Client: The target is a toxin from a Gammaproteobacteria bacterium: MPSYRLSPEAKKELLTIHAHTQYKWGIQQAQKYIDALEKKCEQLARSPHIGRERPEIKTGYRSITEGKHVIFYRVGDSGIEILRVLHGRMDIEHRMEQL

My starting nanobody, numbered sequentially along the chain: DVQLVESGGGLVQAGGSLGLSCAASGTIFNIVAMGWYRQAPGKQREMVATSLLGKFKDYADSAKGRFTISRDNAKNTVYLQMNSLKPEDTAVYYCNYIERIGIGEYEDYWGQGTQVTVSS

Computed backbone of the complex, before any changes:
């Protein structure tokens, strides 16, 4: 069964997203948003090609939007690796250079 | 003072199944992660399965397709269902909880471990 794994950076970003969403809109909205992000990651593991190729960042990188965030990932042997989960209004090129 | 207590370990034949559980003896408020780790004799402790924010699940390659992590939010209990057990799964299994105690501040809790032995 195809699966995803999270990079250390993506884990930290998800924790931050959860904390920020909880602060602004409460725990129910934070959980709902995290659920949506996770379901998107499951979808990507089953169908990795649905995300946009991002060769301008690095060959093999792909991305897809969920809500206010962009999920960056790459395809591996038995699934995908979730590399970053960044807010869509961030300077993505600058943030990905620090990857 | 919080203690994590694992249960469900024991002796099982290869191909068998065991269910582990881990409960806290006190209150942990903002649990953001729960997980299972194992340590075989002479080896370092390794991740088996984790659940981040009650939803994102991560499994070691050796566990994928055979092990399932789950959580009872009402009881703050984490479970590990282990199927198709192999002798190489023999280890002491530890649960781990991570609490958010402040902005960017987290605290780890570890159980004492439960022995799982898989005979060939």
């Amino acid at each position: 069964m195809p699966s995803y794994r999270l990079s250390p950076e993506a884990k930290k970003e998800l924790l931050t997203i959860h904390a920020h969403t909880q602060y602004k809109w409460g725990i129910q909205q934070a959980q709902k948003y995290i659920d949506a992000l996770e379901k998107k990651c499951e979808q990507l593991a089953r169908s990795p090609h649905i995300g946009r190729e991002r060769p301008e960042i690095k060959t093999g990188y792909r991305s897809i939007t969920e809500g206010k965030h962009v999920i960056f990932y790459r395809v591996g042997d038995s699934g995908i690796e979730i590399l970053r989960v960044l807010h869509g209004r961030m300077d993505i090129e600058h943030r990905m250079e620090q990857l | 003072d919080v203690q994590l207590v694992e249960s469900g370990g024991g002796l099982v034949q290869a191909g068998g199944s065991l269910g582990l559980s881990c409960a806290a003896s006190g209150t942990i408020f903002n649990i953001v992660a729960m997980g299972w780790y194992r340590q075989a004799p002479g080896k370092q402790r390794e991740m088996v399965a984790t659940s981040l924010l009650g939803k994102f699940k991560d499994y070691a390659d050796s566990a994928k397709g055979r092990f399932t992590i789950s959580r009872d939010n009402a009881k703050n209990t984490v479970y590990l269902q282990m199927n198709s057990l192999k002798p190489e799964d023999t280890a002491v299994y530890y649960c781990n909880y991570i609490e958010r105690i402040g902005i960017g501040e987290y605290e780890d809790y570890w159980g004492q471990g439960t022995q799982v032995t898989v005979s060939s």

Consultant: Every structure and binding outcome here is computed, not measured.

Client: Binder K55, in CDR2, rests against target D35 and E38. Would K55S bind less well than the starting design?

Consultant: No, it is predicted to bind better, and becomes the baseline. S55 hydrogen-bonds to D35 and still touches E38, while binder F56 gains target C41, though binder K64 loses target S3. A short polar group may fit this helix surface better than a long lysine.

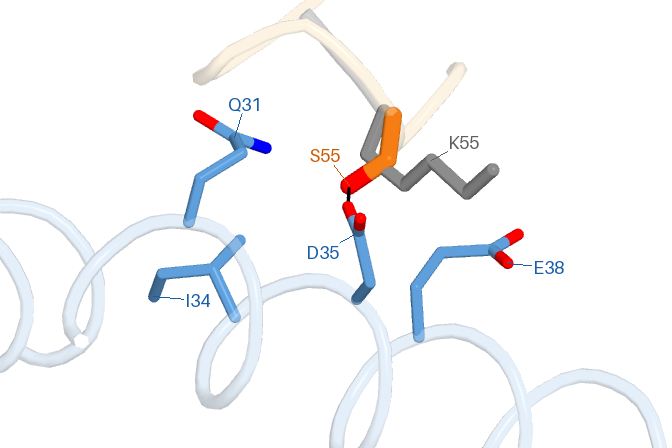
K55S beside target Q31, I34, D35 and E38, with the old side chain gray, the new one orange and target residues blue. In every panel, a dashed line is a polar contact in that particular model; a bond that most other predictions lack is treated as absent in the text.

Client: Binder F56 nestles among target Y4, L6, L14, I34, L37, E38 and C41. True or false: F56Y would boost affinity.

Consultant: False; predicted affinity falls sharply, and no reliable binding arrangement emerges. This largely hydrophobic pocket probably lacks room or a partner for the added hydroxyl.

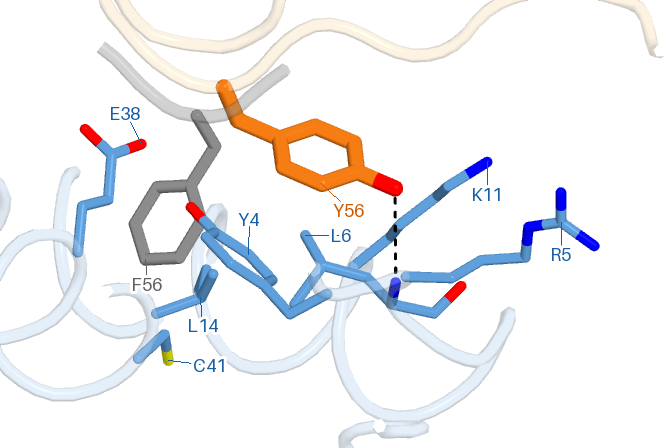
F56Y among target Y4, L6, L14, E38 and C41.

Client: Binder Y59 makes a backbone hydrogen bond to target R5. Evaluate the effect of Y59D.

Consultant: Computed affinity decreases. The backbone bond survives, so the contacts don't explain the loss.

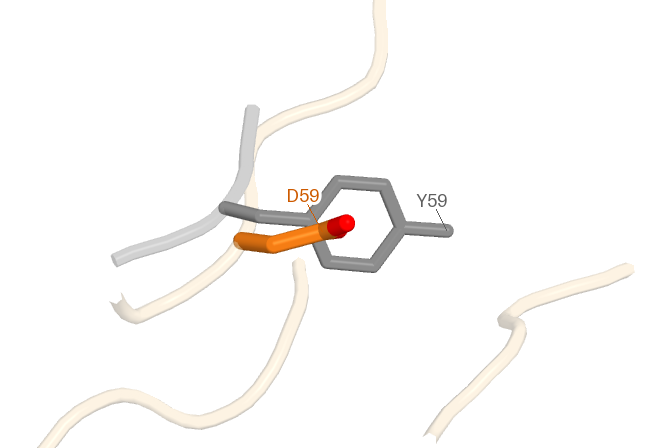
Y59D, with no target residue near enough to draw.

Client: Binder S55 contacts target D35 and E38, while I101 in CDR3 has no stable contact. Can I order S55K/I101P without worrying about losing binding?

Consultant: No, binding is predicted to drop. Lysine gives up the hydrogen bond to D35, and P101 makes no lasting contact. That fits the earlier preference for serine, though proline may contribute too.

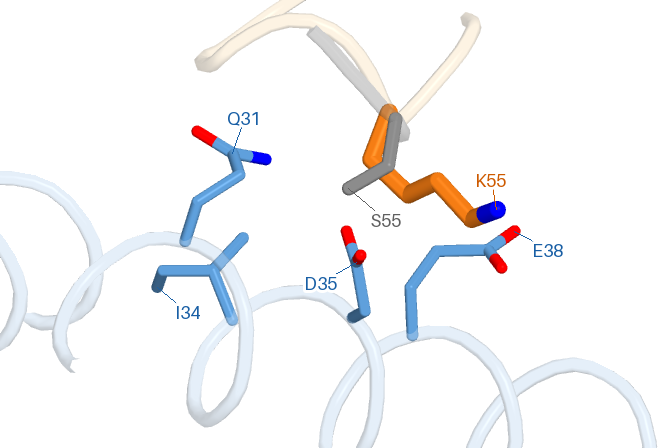
S55K beside target Q31, I34, D35 and E38.

Client: Binder D58 forms salt bridges with target R5 and K11, and Y106 leans on target L15. Would D58Y/Y106L bind less well than the baseline?

Consultant: Yes, far less well in the prediction. Y58 touches L6 and hydrogen-bonds to K11, but both salt bridges vanish, and L106 only grazes L15. Binder L52 also loses target L14, and binder K57 its bond to target Y4. Removing the negative charge plausibly hurts, but the mutations aren't separated.

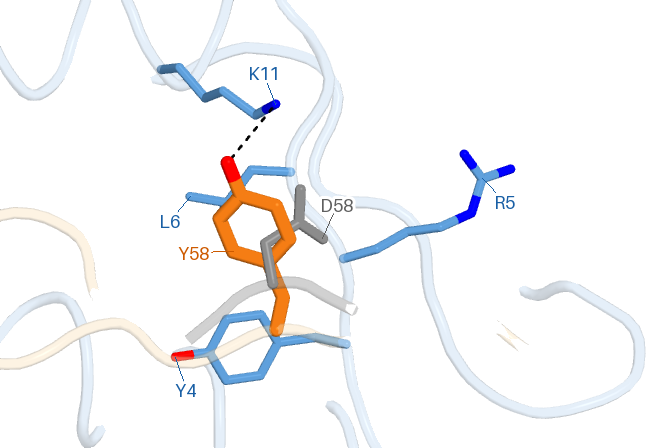
D58Y beside target Y4, R5, L6 and K11.

Client: Binder L52 lies against target K11, L14 and L15, and S55 bonds to target D35. True or false: L52G/S55I would raise affinity.

Consultant: False; modelled affinity plunges, with no dependable placement on the target. Glycine removes a hydrophobic side chain and isoleucine removes a hydroxyl, so either could be responsible.

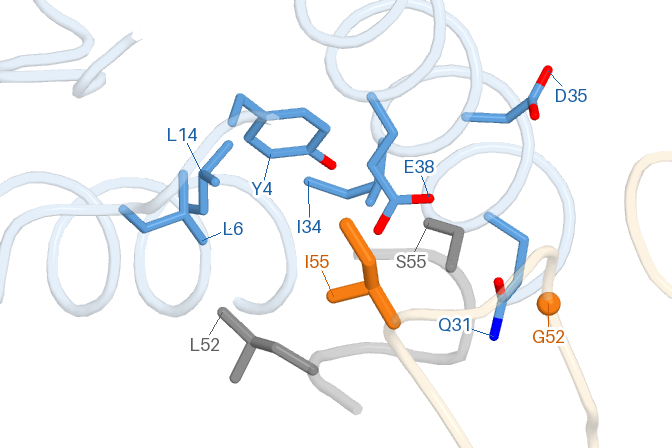
L52G/S55I with target L14, I34, D35 and E38.

Client: Binder L53 touches target L14, L15, H18 and I34, and its backbone bonds to Q31. What is the effect of L53E?

Consultant: Predicted affinity decreases greatly, and the complex has no trustworthy pose. Burying a carboxylate among mostly nonpolar side chains is probably costly.

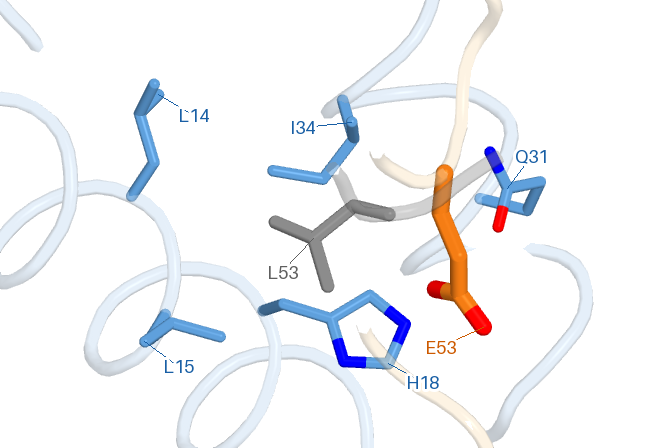
L53E laid onto the earlier design's pose, near target L14, L15, H18, Q31 and I34.

Client: Can I safely order L53V/Y59R? It changes that same leucine and the tyrosine whose backbone bonds to target R5.

Consultant: No, expect much weaker binding; the prediction settles on no convincing arrangement. Valine may be too short for the patch, but position 59 has also proved sensitive, so the cause stays open.

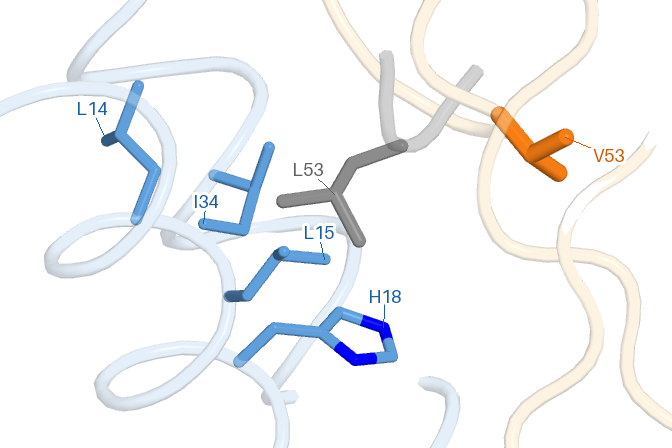
L53V laid onto the earlier design's pose, near target L14, L15, H18 and I34.

Client: Binder L52 covers target K11, L14 and L15, and Y106 also meets L15. Would L52W/Y106L weaken binding?

Consultant: Yes, predicted binding is weaker. W52 keeps K11 and L15 but misses L14, and L106 hardly reaches L15. Tryptophan may be too bulky to settle in, though either mutation could account for the decline.

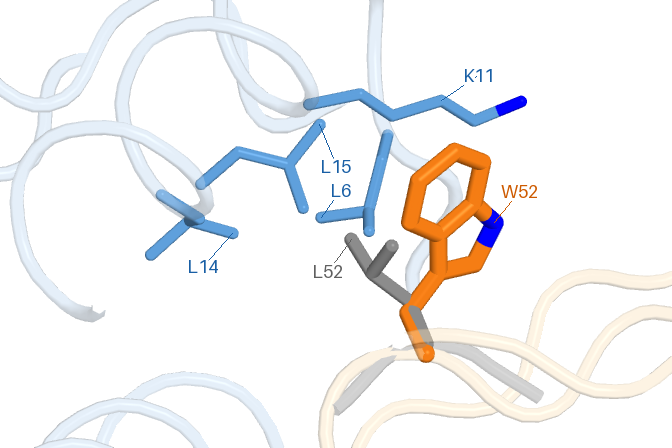
L52W beside target L6, K11, L14 and L15.

Client: Back to binder L53, amid target L14, L15, H18 and I34. True or false: L53P would improve affinity.

Consultant: False; computed affinity drops steeply. P53 retains only L15 and H18, and neighboring binder L52 loses all three of its partners. Proline's constrained backbone probably distorts the loop.

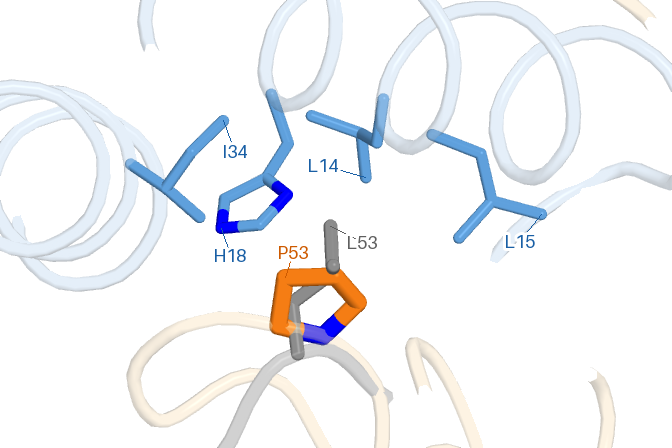
L53P beside target L14, L15, H18 and I34.

Client: Binder S55 meets target D35 and E38. R100 hydrogen-bonds to target H18 and the L15 backbone, and touches A19. Evaluate S55R/R100A.

Consultant: Predicted affinity decreases. R55 forms salt bridges with D35 and E38 and touches I34, and binder K64 regains target S3. However, A100 holds no contact, and binder F56 loses target C41. Losing R100's bonds may outweigh the new charge pairs, or a long residue at 55 may itself be unfavorable.

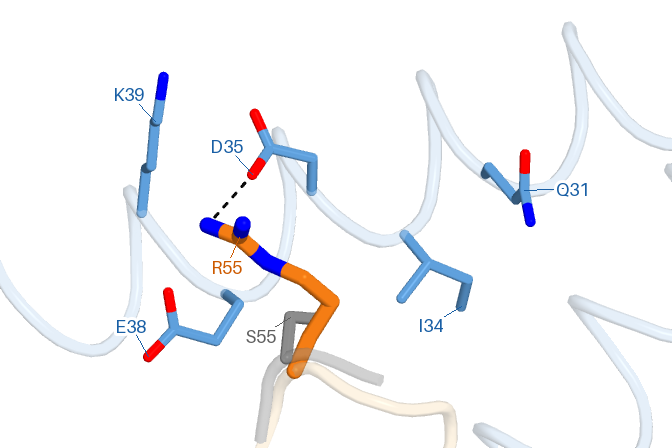
S55R beside target I34, D35, E38 and K39.

Client: Binder N30, in CDR1, has no persistent target contact. Can I order N30Q without risking binding?

Consultant: Yes, binding is predicted to improve, and this variant becomes the baseline. Q30 hydrogen-bonds to target Q22, and binder K64 bonds to target S3 again. The extra methylene probably brings the amide within reach.

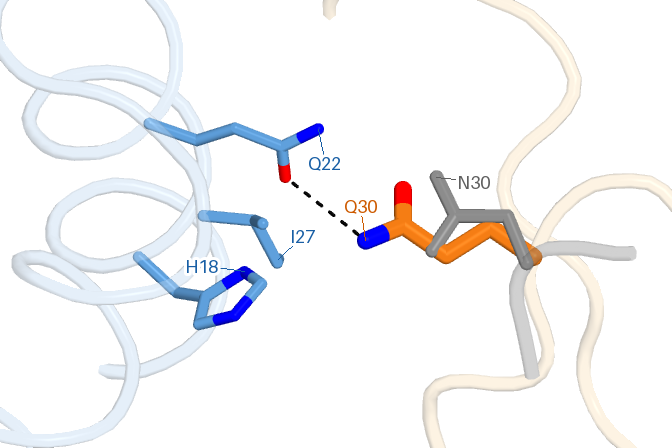
N30Q near target H18, Q22 and I27.

Client: Neither binder F29 nor I103 consistently touches the target. Would F29S/I103Y bind less well than the baseline?

Consultant: No, it is predicted to bind better, so both mutations carry forward. Y103 settles against target A19, while S29 stays out of contact. Binder R100 adds a hydrogen bond to target Q22, and binder K64 touches target R5. The ring may extend the interface, but neither mutation is assessed alone.

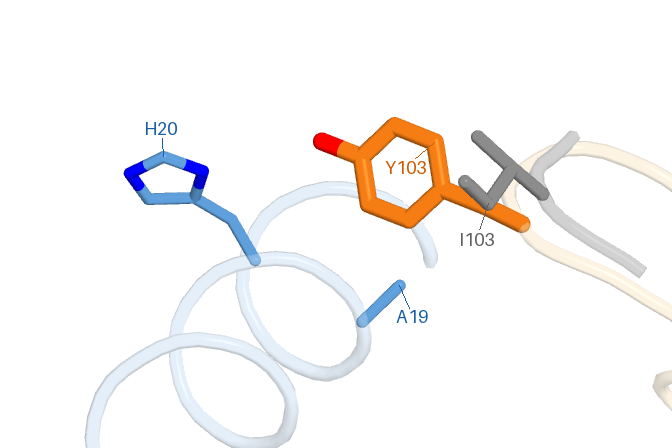
I103Y near target A19 and H20.

Client: Binder D58 now pairs with target R5 and K11, touches L6 and bonds to its backbone. True or false: D58E would boost affinity.

Consultant: False; predicted affinity stays about level, so D58 remains. E58 keeps the K11 salt bridge and the L6 contacts. It loses R5, as does binder K64, and binder R100 loses target Q22. Retaining an acid beside K11 may be enough.

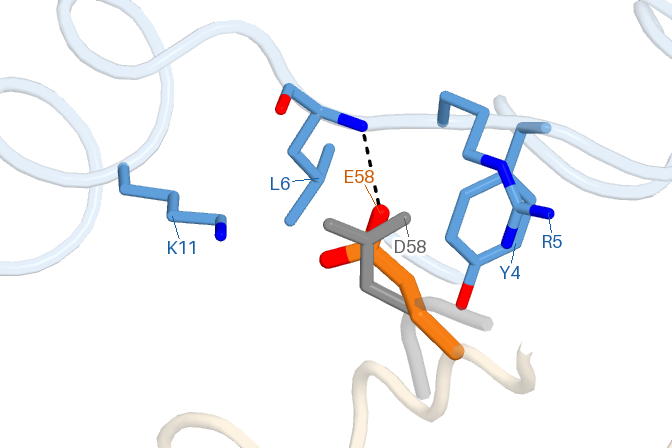
D58E beside target Y4, R5, L6 and K11.

Client: Binder K57 hydrogen-bonds through its backbone to target Y4. How does K57T affect affinity?

Consultant: No discernible effect is predicted, and the baseline stands. T57 makes the same backbone bond, which presumably depends little on the side chain.

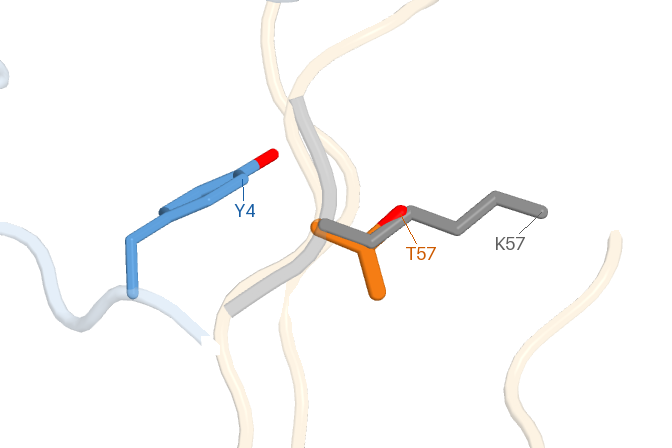
K57T beside target Y4.

Client: Can I order L52Q without losing binding? That binder leucine still sits on target K11, L14 and L15.

Consultant: No, predicted binding falls a long way. Q52 bonds to the K11 backbone and touches L15, but misses L14. Binder K57 loses target Y4, and binder K64 loses target R5. A polar amide seems a poor substitute for leucine's hydrophobic fit.

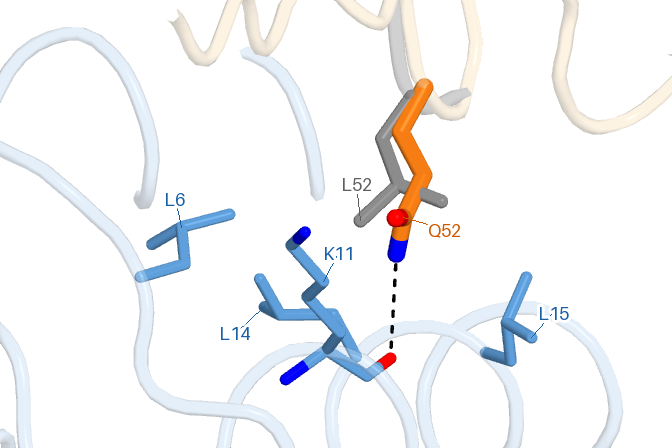
L52Q beside target L6, K11, L14 and L15.

Client: Binder L53 contacts target L14, L15, H18, Q31 and I34, and Y106 shares L15. Would L53A/Y106F bind less well?

Consultant: Yes, the modelled loss is large. A53 reaches only H18 and I34, and F106 has no steady partner. Contacts from binder K64, R100 and Y103 to target S3, L15 and A19, respectively, also disappear. Alanine probably underfills the patch, although Y106F may share the blame.

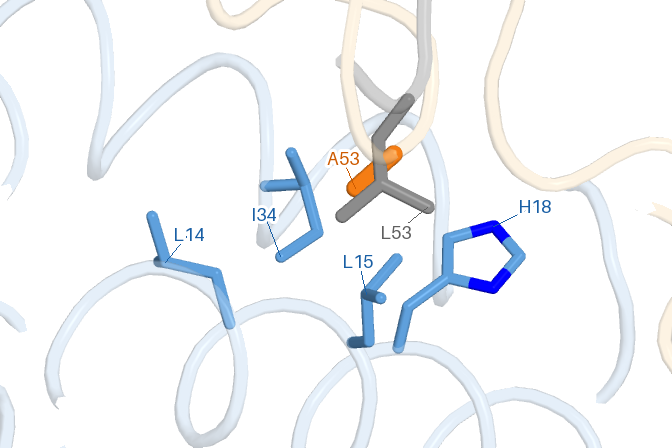
L53A beside target L14, L15, H18 and I34.

Client: Binder I28, in CDR1, makes no regular target contact. True or false: I28L would increase affinity.

Consultant: False; computed affinity is essentially unchanged, so I28 stays. L28 makes no regular contact either, as might be expected for a conservative swap outside the interface.

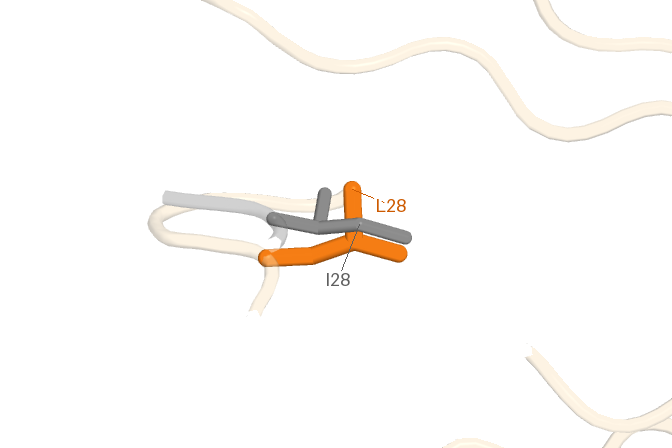
I28L, with no target residue close enough to show.

Client: Which design is best overall?

Consultant: The one carrying F29S/N30Q/K55S/I103Y, predicted to bind far better than the start, with a confidently modelled interface: DVQLVESGGGLVQAGGSLGLSCAASGTISQIVAMGWYRQAPGKQREMVATSLLGSFKDYADSAKGRFTISRDNAKNTVYLQMNSLKPEDTAVYYCNYIERIGYGEYEDYWGQGTQVTVSS

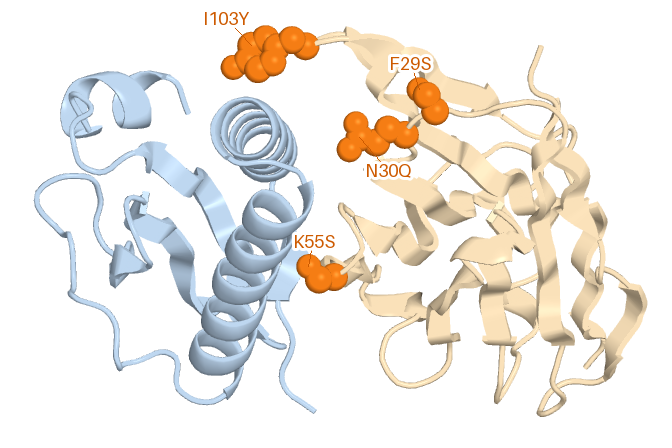
The final complex, with the target pale blue, the binder pale orange and side chains that differ from the start as orange spheres.

Client: So what does this target want from a binder?

Consultant: The predictions favor a closely fitted hydrophobic core in CDR2: leucines at 52 and 53 over target L14 and L15, and phenylalanine at 56 in the pocket lined by target L6, L14, I34 and L37.

Around it, they favor serine at binder 55 for target D35, an acid at 58 for target K11, and glutamine at 30 for target Q22. Binder 57 and 59 bond through their backbones to the target strand at Y4 and R5; 57 accepts threonine, but 59 fares best as tyrosine. In CDR3, they support keeping R100, Y103 and Y106 along target L15, H18 and A19, though that evidence comes only from paired mutations.

They argue against polar groups in the core, proline at 53 and, less certainly, resizing either leucine. A new hydrogen bond or salt bridge is no guarantee of better predicted binding when existing contacts are given up for it.